Side-chain replacements in an antibody Fv modeled against a DUF433 protein

The antibody Fv covered a mostly helical surface of a DUF433 domain-containing protein from a Verrucomicrobiota bacterium, where aliphatic and aromatic side chains lay among acidic residues and arginines. All structures were computed, so every effect on binding is a prediction, not a measurement.

Target sequence: MQVVEPITHIRRDERGVAWIDDSNTKVIEVAMDHVAYGWNAQEIHAAHPHLSLGAIHAALSYYHDHKVQLDEQMERQLENYRKLRAEAPGQLKRESLEKRLGAK

Starting Fv: VH: QVQLVQSGAEMKKPGSSVKVSCKASGGSFDKSIIDWVRQAPGQGLEWMGGIAPRYGITKYAEKFQGRLTITADRATNTAYMELSSLRFEDTAIYYCARNNPDFVLIPLMEYWGQGTLVTVSS VL: DIVMTQSPLSLPVTPGEPASISCRSNQSVVNSIGLSRLNWYLQRPGQSPQVLIYFASERQPGVPDRFSGSGSGTDFTLKISRVEAEDVGVYYCMQSGQRPNTFGPGTKVDIK

Computed backbone of the complex, before any changes:
Amino acid sequence: MQVVEPITHIRRDERGVAWIDDSNTKVIEVAMDHVAYGWNAQEIHAAHPHLSLGAIHAALSYYHDHKVQLDEQMERQLENYRKLRAEAPGQLKRESLEKRLGAK
Amino acid sequence: QVQLVQSGAEMKKPGSSVKVSCKASGGSFDKSIIDWVRQAPGQGLEWMGGIAPRYGITKYAEKFQGRLTITADRATNTAYMELSSLRFEDTAIYYCARNNPDFVLIPLMEYWGQGTLVTVSS
Amino acid sequence: DIVMTQSPLSLPVTPGEPASISCRSNQSVVNSIGLSRLNWYLQRPGQSPQVLIYFASERQPGVPDRFSGSGSGTDFTLKISRVEAEDVGVYYCMQSGQRPNTFGPGTKVDIK
């Protein structure tokens, strides 16, 4: 009989949002680095040095296992980006964009 | 206004090195991606590499691996490329380009410098 | 490396007529969320490149609506519905779906 080892590092809150350890970093933040920049786990680690490589690999594994849900979230953010670009074709402050999208 | 201003033209001999600067103003330099693209006379555009200044993450096209070093100085909002062991075929206009970091999911070479002519001759 | 090709390499045009430029990659340029990482740039004579289209079909703000992009995966098209004199220059497609980023060879659009 084989014993299945659970994948650790990922927890979901009451709203179903996936978080990495107790780090205040969401899985979708790691997924966005991967999607936007094509970064691998070591490159993501350079951008999130508070996360272990094991935690980053777990987040990427979780992303691929829940790809439909997380891609839909990214698509909603992308549509908001397109809308904001059309409304303010000059500078748009990063803080204002993060506030509108609920990012931390 | 987002603006990228590059250092002036360079005349170099084969075997030497050149360092081209790209000073950014407007927008967040730290969170941007700075790419380097060159264009030999009468030829098309060639991506060389890039840097994420905040994190020091660099990427290089394989063709330039070992000869190209891309760096950034966050205090002066300036990216640099240094190409060593110059050859005649490295004669080109070298451009820097930057994304708009406010739109993370649209990682695009949106803003371009004016270009820096590097001429390699004996 | 992903090889990008363009056709035609030279496109003489009469102002007011349509123009169409084809771009093909030898591998898919789709990212992990299903978007084609294919951009179109214009380099006017003596100028730096400027972006026209991103994600194959999305027009950059400020680009006139006579420019349109289409296609997905490996085959892409840039269309200019009515060419104007200011549209003269070299058009490049570029993929950023896989490292390293690669450009097509360019299509020179010029007035007949």

Antibody residues are labeled HC (heavy chain) or LC (light chain) and numbered sequentially along each chain; unlabeled residues belong to the target. Initially, CDR-H2 lay against Trp39 and Glu43, CDR-H3 reached from Tyr37 to Tyr81, CDR-L1 met Asp71, and CDR-L2 faced Arg82 and Arg85. Each variant was made from the template, the best design up to that point.

The combination of HC p.Ile33Leu, HC p.Pro101Val and HC p.Phe103Arg was computed to be strongly unfavorable. HC Ile33 had rested on Tyr37 and HC Phe103 on Tyr81 and Arg85, while HC Pro101 grazed Arg94. An arginine beside Arg85 may have been repelled, but the variant could not be placed reliably.

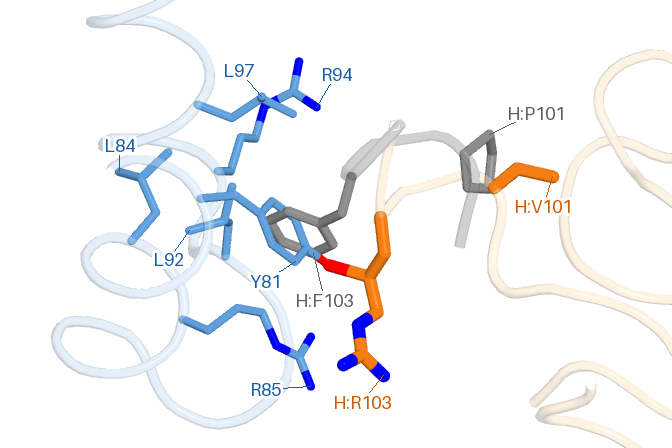
HC p.Phe103Arg and HC p.Pro101Val are shown with old side chains in gray, new ones in orange, and target residues, including Tyr81, Arg85 and Arg94, in blue. In every panel, a dashed line is a polar contact in that particular model; the text counts only contacts that most of the models share.

With HC p.Glu110Tyr and LC p.Tyr54Gln, predicted affinity fell. HC Glu110 in CDR-H3 had formed a salt bridge with Arg85, and framework residue LC Tyr54 had brushed Arg82 and Arg85. No dependable structure emerged, although losing the charge pair was a plausible cost.

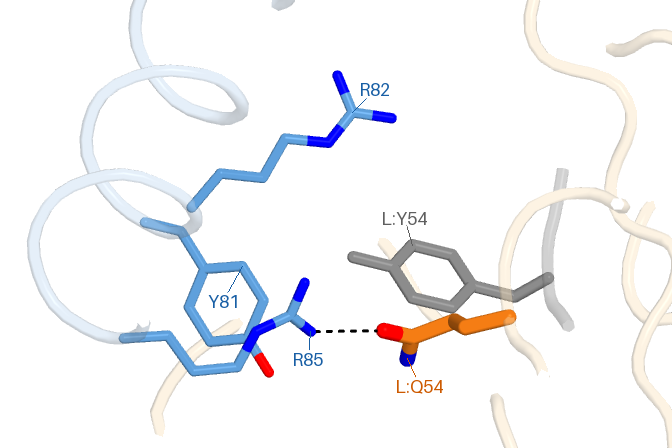
LC p.Tyr54Gln is shown beside target Tyr81, Arg82 and Arg85.

The variant carrying HC p.Gly27Phe and LC p.Gln60Met was a poorer predicted binder. HC Gly27 in CDR-H1 had no stable target contact, whereas LC Gln60 in CDR-L2 had hydrogen-bonded to Arg85. Methionine would replace that bond poorly, but the new geometry remained uncertain.

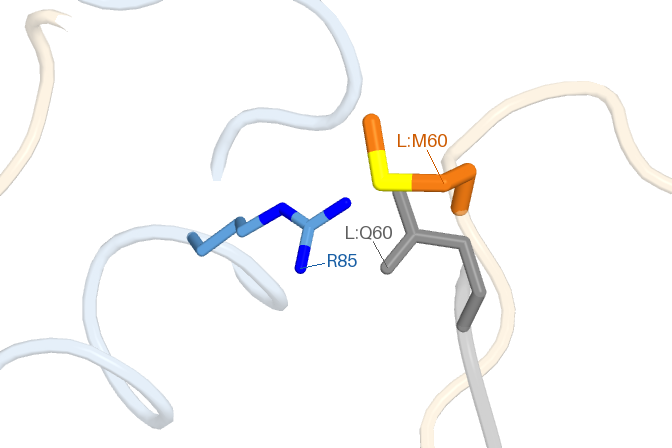
LC p.Gln60Met is shown with target Arg85.

Together, HC p.Gly27Tyr, HC p.Leu105Tyr and LC p.Glu58Ile were predicted to destabilize the complex. HC Leu105 had nestled among Met32, Met74, Leu78 and Tyr81, and LC Glu58 had formed a salt bridge with Arg82. Without a reliable model, crowding of the hydrophobic patch and loss of the charge pair were both possible explanations.

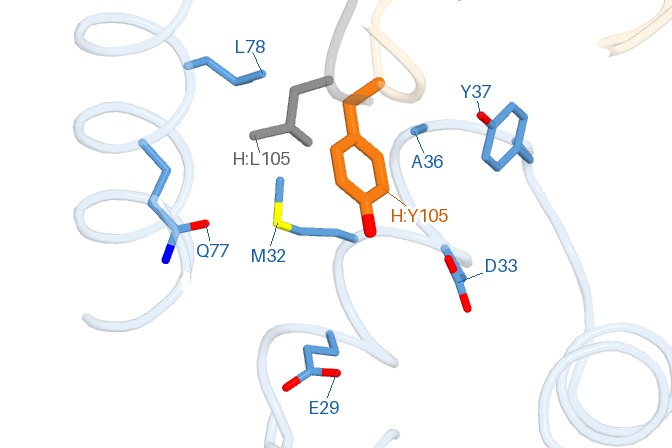
HC p.Leu105Tyr is shown among target Met32, Ala36, Tyr37 and Leu78.

HC p.Tyr55Thr with HC p.Ile106Val left predicted affinity about the same. In CDR-H2, HC Thr55 lay against Ala46 and Ala47, where tyrosine had covered Trp39 and Ala47. The shorter HC Val106 lost Tyr81 and only skimmed Leu78. The Fv shifted and HC Val104 left Tyr37, but HC Phe103 reached Leu78, perhaps compensating.

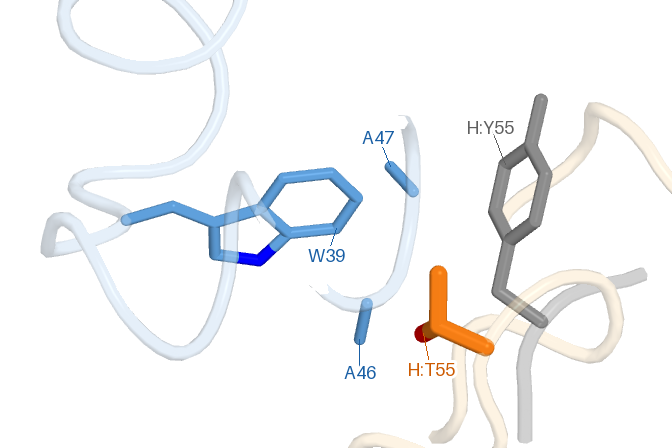
HC p.Tyr55Thr is shown near target Trp39, Ala46 and Ala47.

Pairing HC p.Ala52Met with LC p.Ile33Pro was computed to be roughly neutral. HC Met52 kept Trp39 and added Tyr37, while LC Pro33 kept Asp71 and added Met74 and Glu75. LC Ser32 rearranged its contacts, and LC Arg37 lost its hydrogen bonds to the Val35 and Ala36 backbone, possibly offsetting the extra packing.

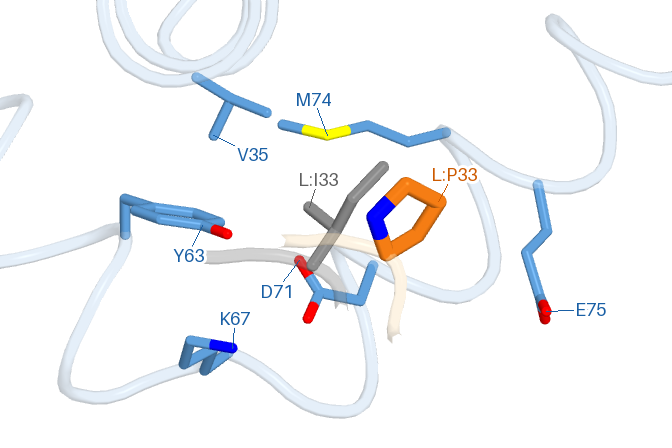
LC p.Ile33Pro is shown with target Asp71, Met74 and Glu75.

After HC p.Gly27Gln, HC p.Asn99Leu and HC p.Phe103Ile, the Fv was far less likely to bind, by the model. Of the original residues, only HC Phe103 had packed substantially against the target; HC Asn99 had merely grazed Tyr37. Removing the ring from Tyr81 and Arg85 may have mattered, but no trustworthy structure was available to support this.

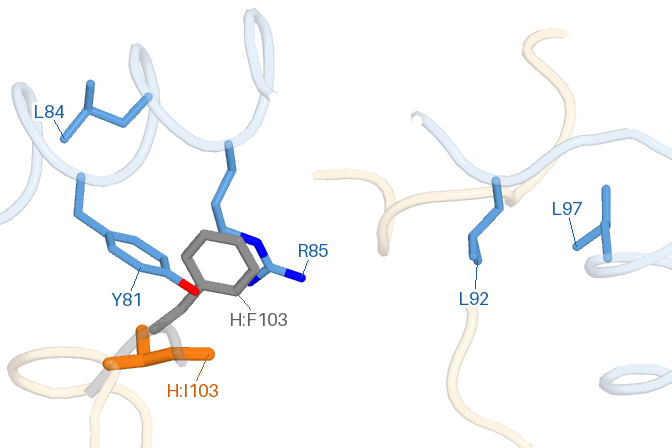
HC p.Phe103Ile is shown near target Tyr81, Leu84 and Arg85.

With HC p.Pro107Leu, LC p.Asn31Leu and LC p.Ser96Gly, predicted affinity rose, and this variant replaced the starting design as the template. HC Pro107 had contacted Ala36 and Tyr37, and leucine retained only Tyr37. LC Leu31 lightly touched Val35, where asparagine had lacked a stable partner, and LC position 96 in CDR-L3 still had none. The Fv shifted, bringing HC Asp102 onto Tyr81 and moving HC Phe103 from Arg85 to Gln77 and Leu78, while HC Leu105 lost Met74 and LC Arg37 its bond to Val35. The gain may have reflected this reseating of CDR-H3, although no replacement was tested alone.

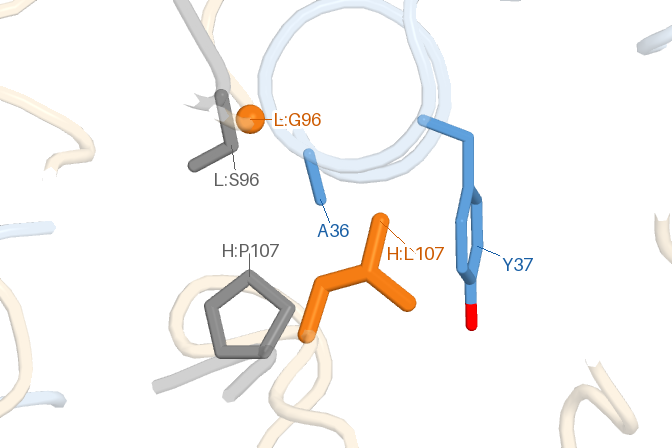
HC p.Pro107Leu and LC p.Ser96Gly are shown with target Ala36 and Tyr37.

Introducing HC p.Leu107Tyr, LC p.Tyr54Glu and LC p.Gln60Glu gave a poorer predicted binder. LC Glu60 formed a salt bridge with Arg85, which glutamine had not steadily engaged in this template, and LC position 54 traded a glancing contact with Arg82 for one with Arg85. HC Leu105 gained Val35 and Met74, but HC Tyr107 lost Tyr37. That loss, or removal of the LC Tyr54 ring, may have outweighed the new charge pair.

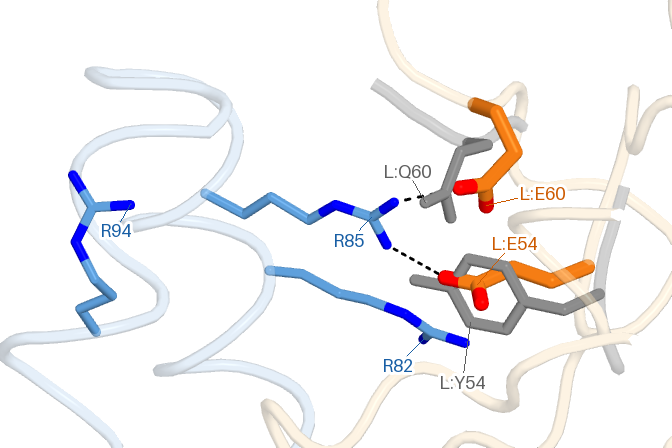
LC p.Tyr54Glu and LC p.Gln60Glu are shown with target Arg82, Arg85 and Arg94.

HC p.Ile33Lys plus LC p.Ile33Asn was computed to be unfavorable. In CDR-H1, lysine gave up the packing of isoleucine against Tyr37. In CDR-L1, asparagine preserved contact with Val35 and Asp71, and LC Leu31 settled onto Val35. Both replacements put polar groups near hydrophobic surface, so either could have contributed.

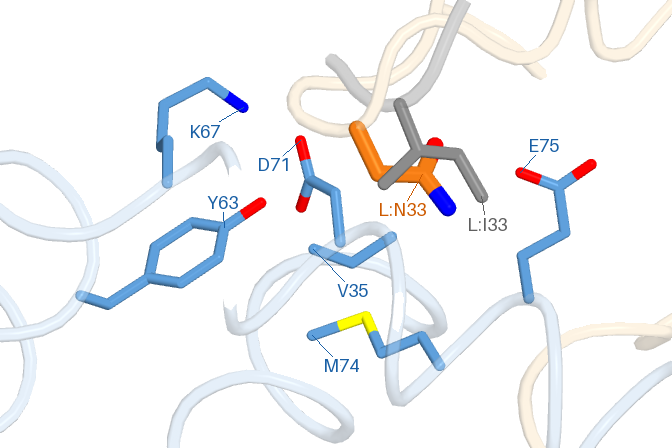
LC p.Ile33Asn is shown near target Val35, Asp71 and Met74.

Combining HC p.Asn100Val, HC p.Leu105Phe and LC p.Arg99Ser lowered predicted affinity. Hydrogen bonds from HC Asn100 to Tyr81 and from LC Arg99 to the Tyr37 backbone disappeared. HC Phe105 kept Met32 and Ala36 but exchanged Leu78 for Val35 and Met74. As the Fv moved, HC Asp102 bonded to Tyr81 and Arg85 while LC Ser32 released Lys67; the new contacts apparently did not make up for those lost.

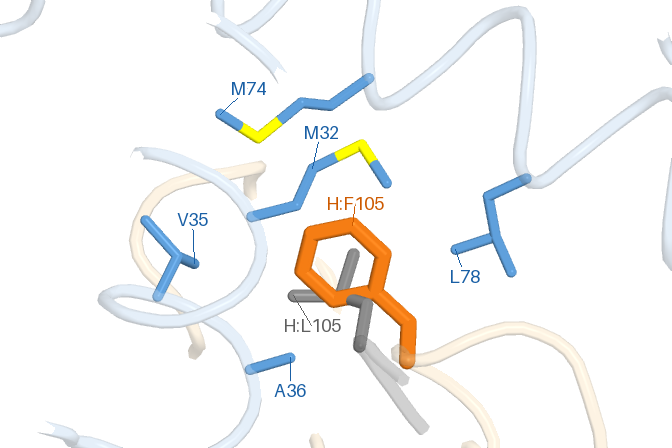
HC p.Leu105Phe is shown among target Met32, Val35, Ala36, Met74 and Leu78.

HC p.Phe103Tyr, HC p.Leu105Asp and LC p.Tyr54Ala were jointly predicted to destabilize the complex severely. HC Phe103 and HC Leu105 had shared the surface around Met32 and Leu78, while LC Tyr54 had skimmed Arg82. Burying aspartate in that hydrophobic patch would be costly, but its effect was not isolated and the complex could not be modeled with confidence.

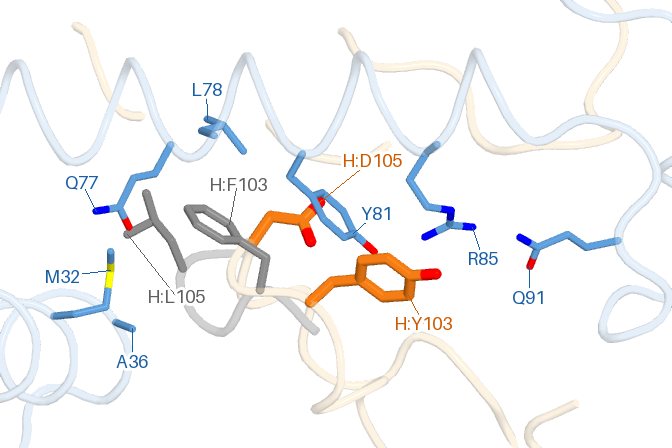
HC p.Phe103Tyr and HC p.Leu105Asp are overlaid on the template's pose near target Met32, Leu78 and Tyr81.

With HC p.Asn100Phe and LC p.Ile33Leu, predicted affinity was essentially unchanged, and the template was retained. HC Phe100 exchanged the Tyr81 hydrogen bond for packing against Arg94 and Glu95, while LC Leu33 kept Asp71 and moved from Val35 to Met74. In the shifted complex, HC Asp102 bonded to Tyr81 and joined HC Tyr111 in engaging Arg94, suggesting an even trade.

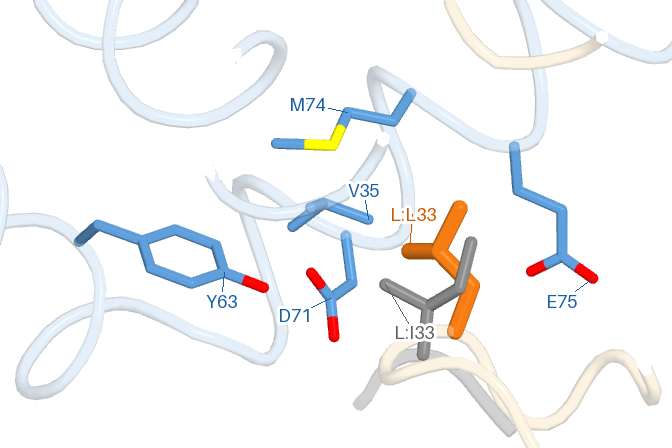
LC p.Ile33Leu is shown beside target Val35, Asp71 and Met74.

The variant with HC p.Val104Pro and LC p.Arg99Tyr was a better predicted binder and became the template. HC Pro104 retained Met32 and Tyr37 but not Ala36, LC Tyr99 preserved the hydrogen bond to the Tyr37 backbone, and HC Asp102 left Tyr81. These contacts did not explain the gain, although proline may have stiffened CDR-H3 in a suitable shape.

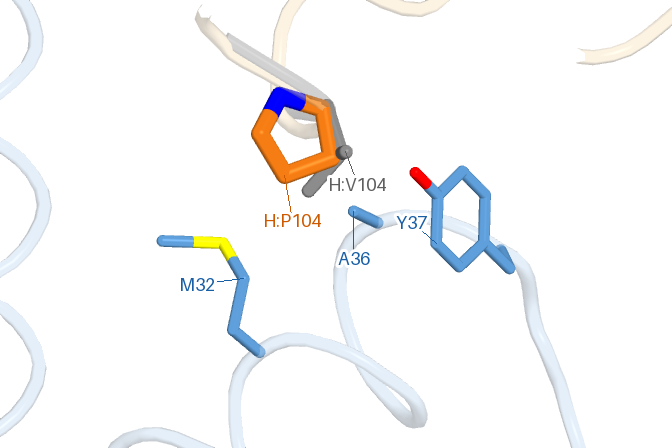
HC p.Val104Pro is shown with target Met32, Ala36 and Tyr37.

LC p.Ser32Leu with LC p.Glu58Asp was predicted to stabilize the complex, and both were kept. LC Ser32 had hydrogen-bonded to Tyr63 and Lys67, whereas leucine lay across Val35, Asp71, Met74 and Glu75. The shorter LC Asp58 maintained the Arg82 salt bridge with less packing, HC Tyr55 gained Ala46, and LC Gln60 regained its bond to Arg85. Burial of more nonpolar surface was a plausible benefit, but the replacements were not tested separately.

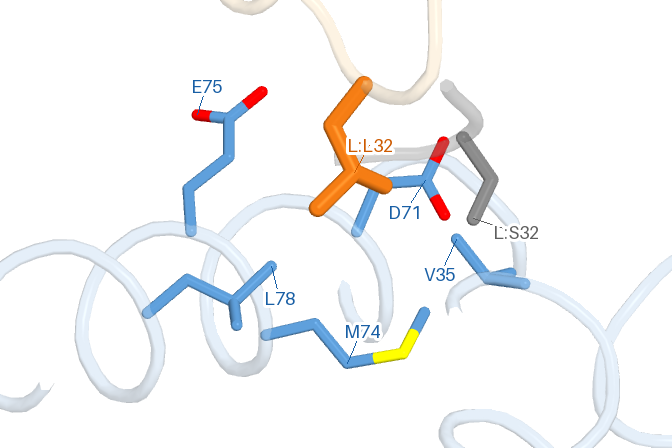
LC p.Ser32Leu is shown near target Val35, Asp71, Met74 and Glu75, with the earlier binder overlaid on the new pose.

This last variant was the best overall and a far better predicted binder than the starting Fv. It carried HC p.Val104Pro, HC p.Pro107Leu, LC p.Asn31Leu, LC p.Ser32Leu, LC p.Glu58Asp, LC p.Ser96Gly and LC p.Arg99Tyr, and its interface was modeled with confidence.

Final Fv: VH: QVQLVQSGAEMKKPGSSVKVSCKASGGSFDKSIIDWVRQAPGQGLEWMGGIAPRYGITKYAEKFQGRLTITADRATNTAYMELSSLRFEDTAIYYCARNNPDFPLILLMEYWGQGTLVTVSS VL: DIVMTQSPLSLPVTPGEPASISCRSNQSVVLLIGLSRLNWYLQRPGQSPQVLIYFASDRQPGVPDRFSGSGSGTDFTLKISRVEAEDVGVYYCMQGGQYPNTFGPGTKVDIK

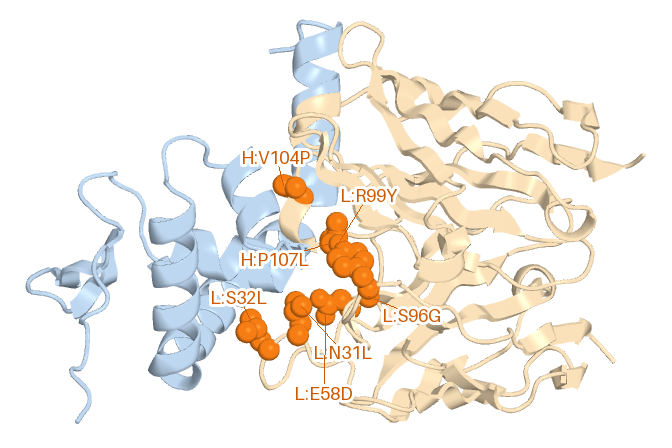
The final complex is shown with the target in pale blue, the binder in pale orange, and side chains that differ from the start as orange spheres.

Overall, the predictions favored a hydrophobic CDR-H3: phenylalanine at HC 103 against Tyr81, Leu84 and Arg85, leucine at HC 105 among Met32, Tyr37, Leu78 and Tyr81, and leucine at HC 107 on Tyr37, with proline at HC 104. They also favored leucines at LC 31 and LC 32 over Val35, and hydrogen-bond donors at LC 37 and LC 99 for the backbone of Ala36 and Tyr37. Around this center, HC Tyr55 and HC Ile57 covered Trp39, HC Lys59 paired with Glu43, and acidic residues at LC 58 and HC 110 paired with Arg82 and Arg85, respectively.

The predictions disfavored variants that replaced HC Phe103, put an aromatic or acidic residue at HC 105, lost packing on Tyr37 from HC 33 or HC 107, or removed LC Tyr54 or either acidic partner of the arginines. Because every variant combined replacements, these preferences were inferences from groups of changes.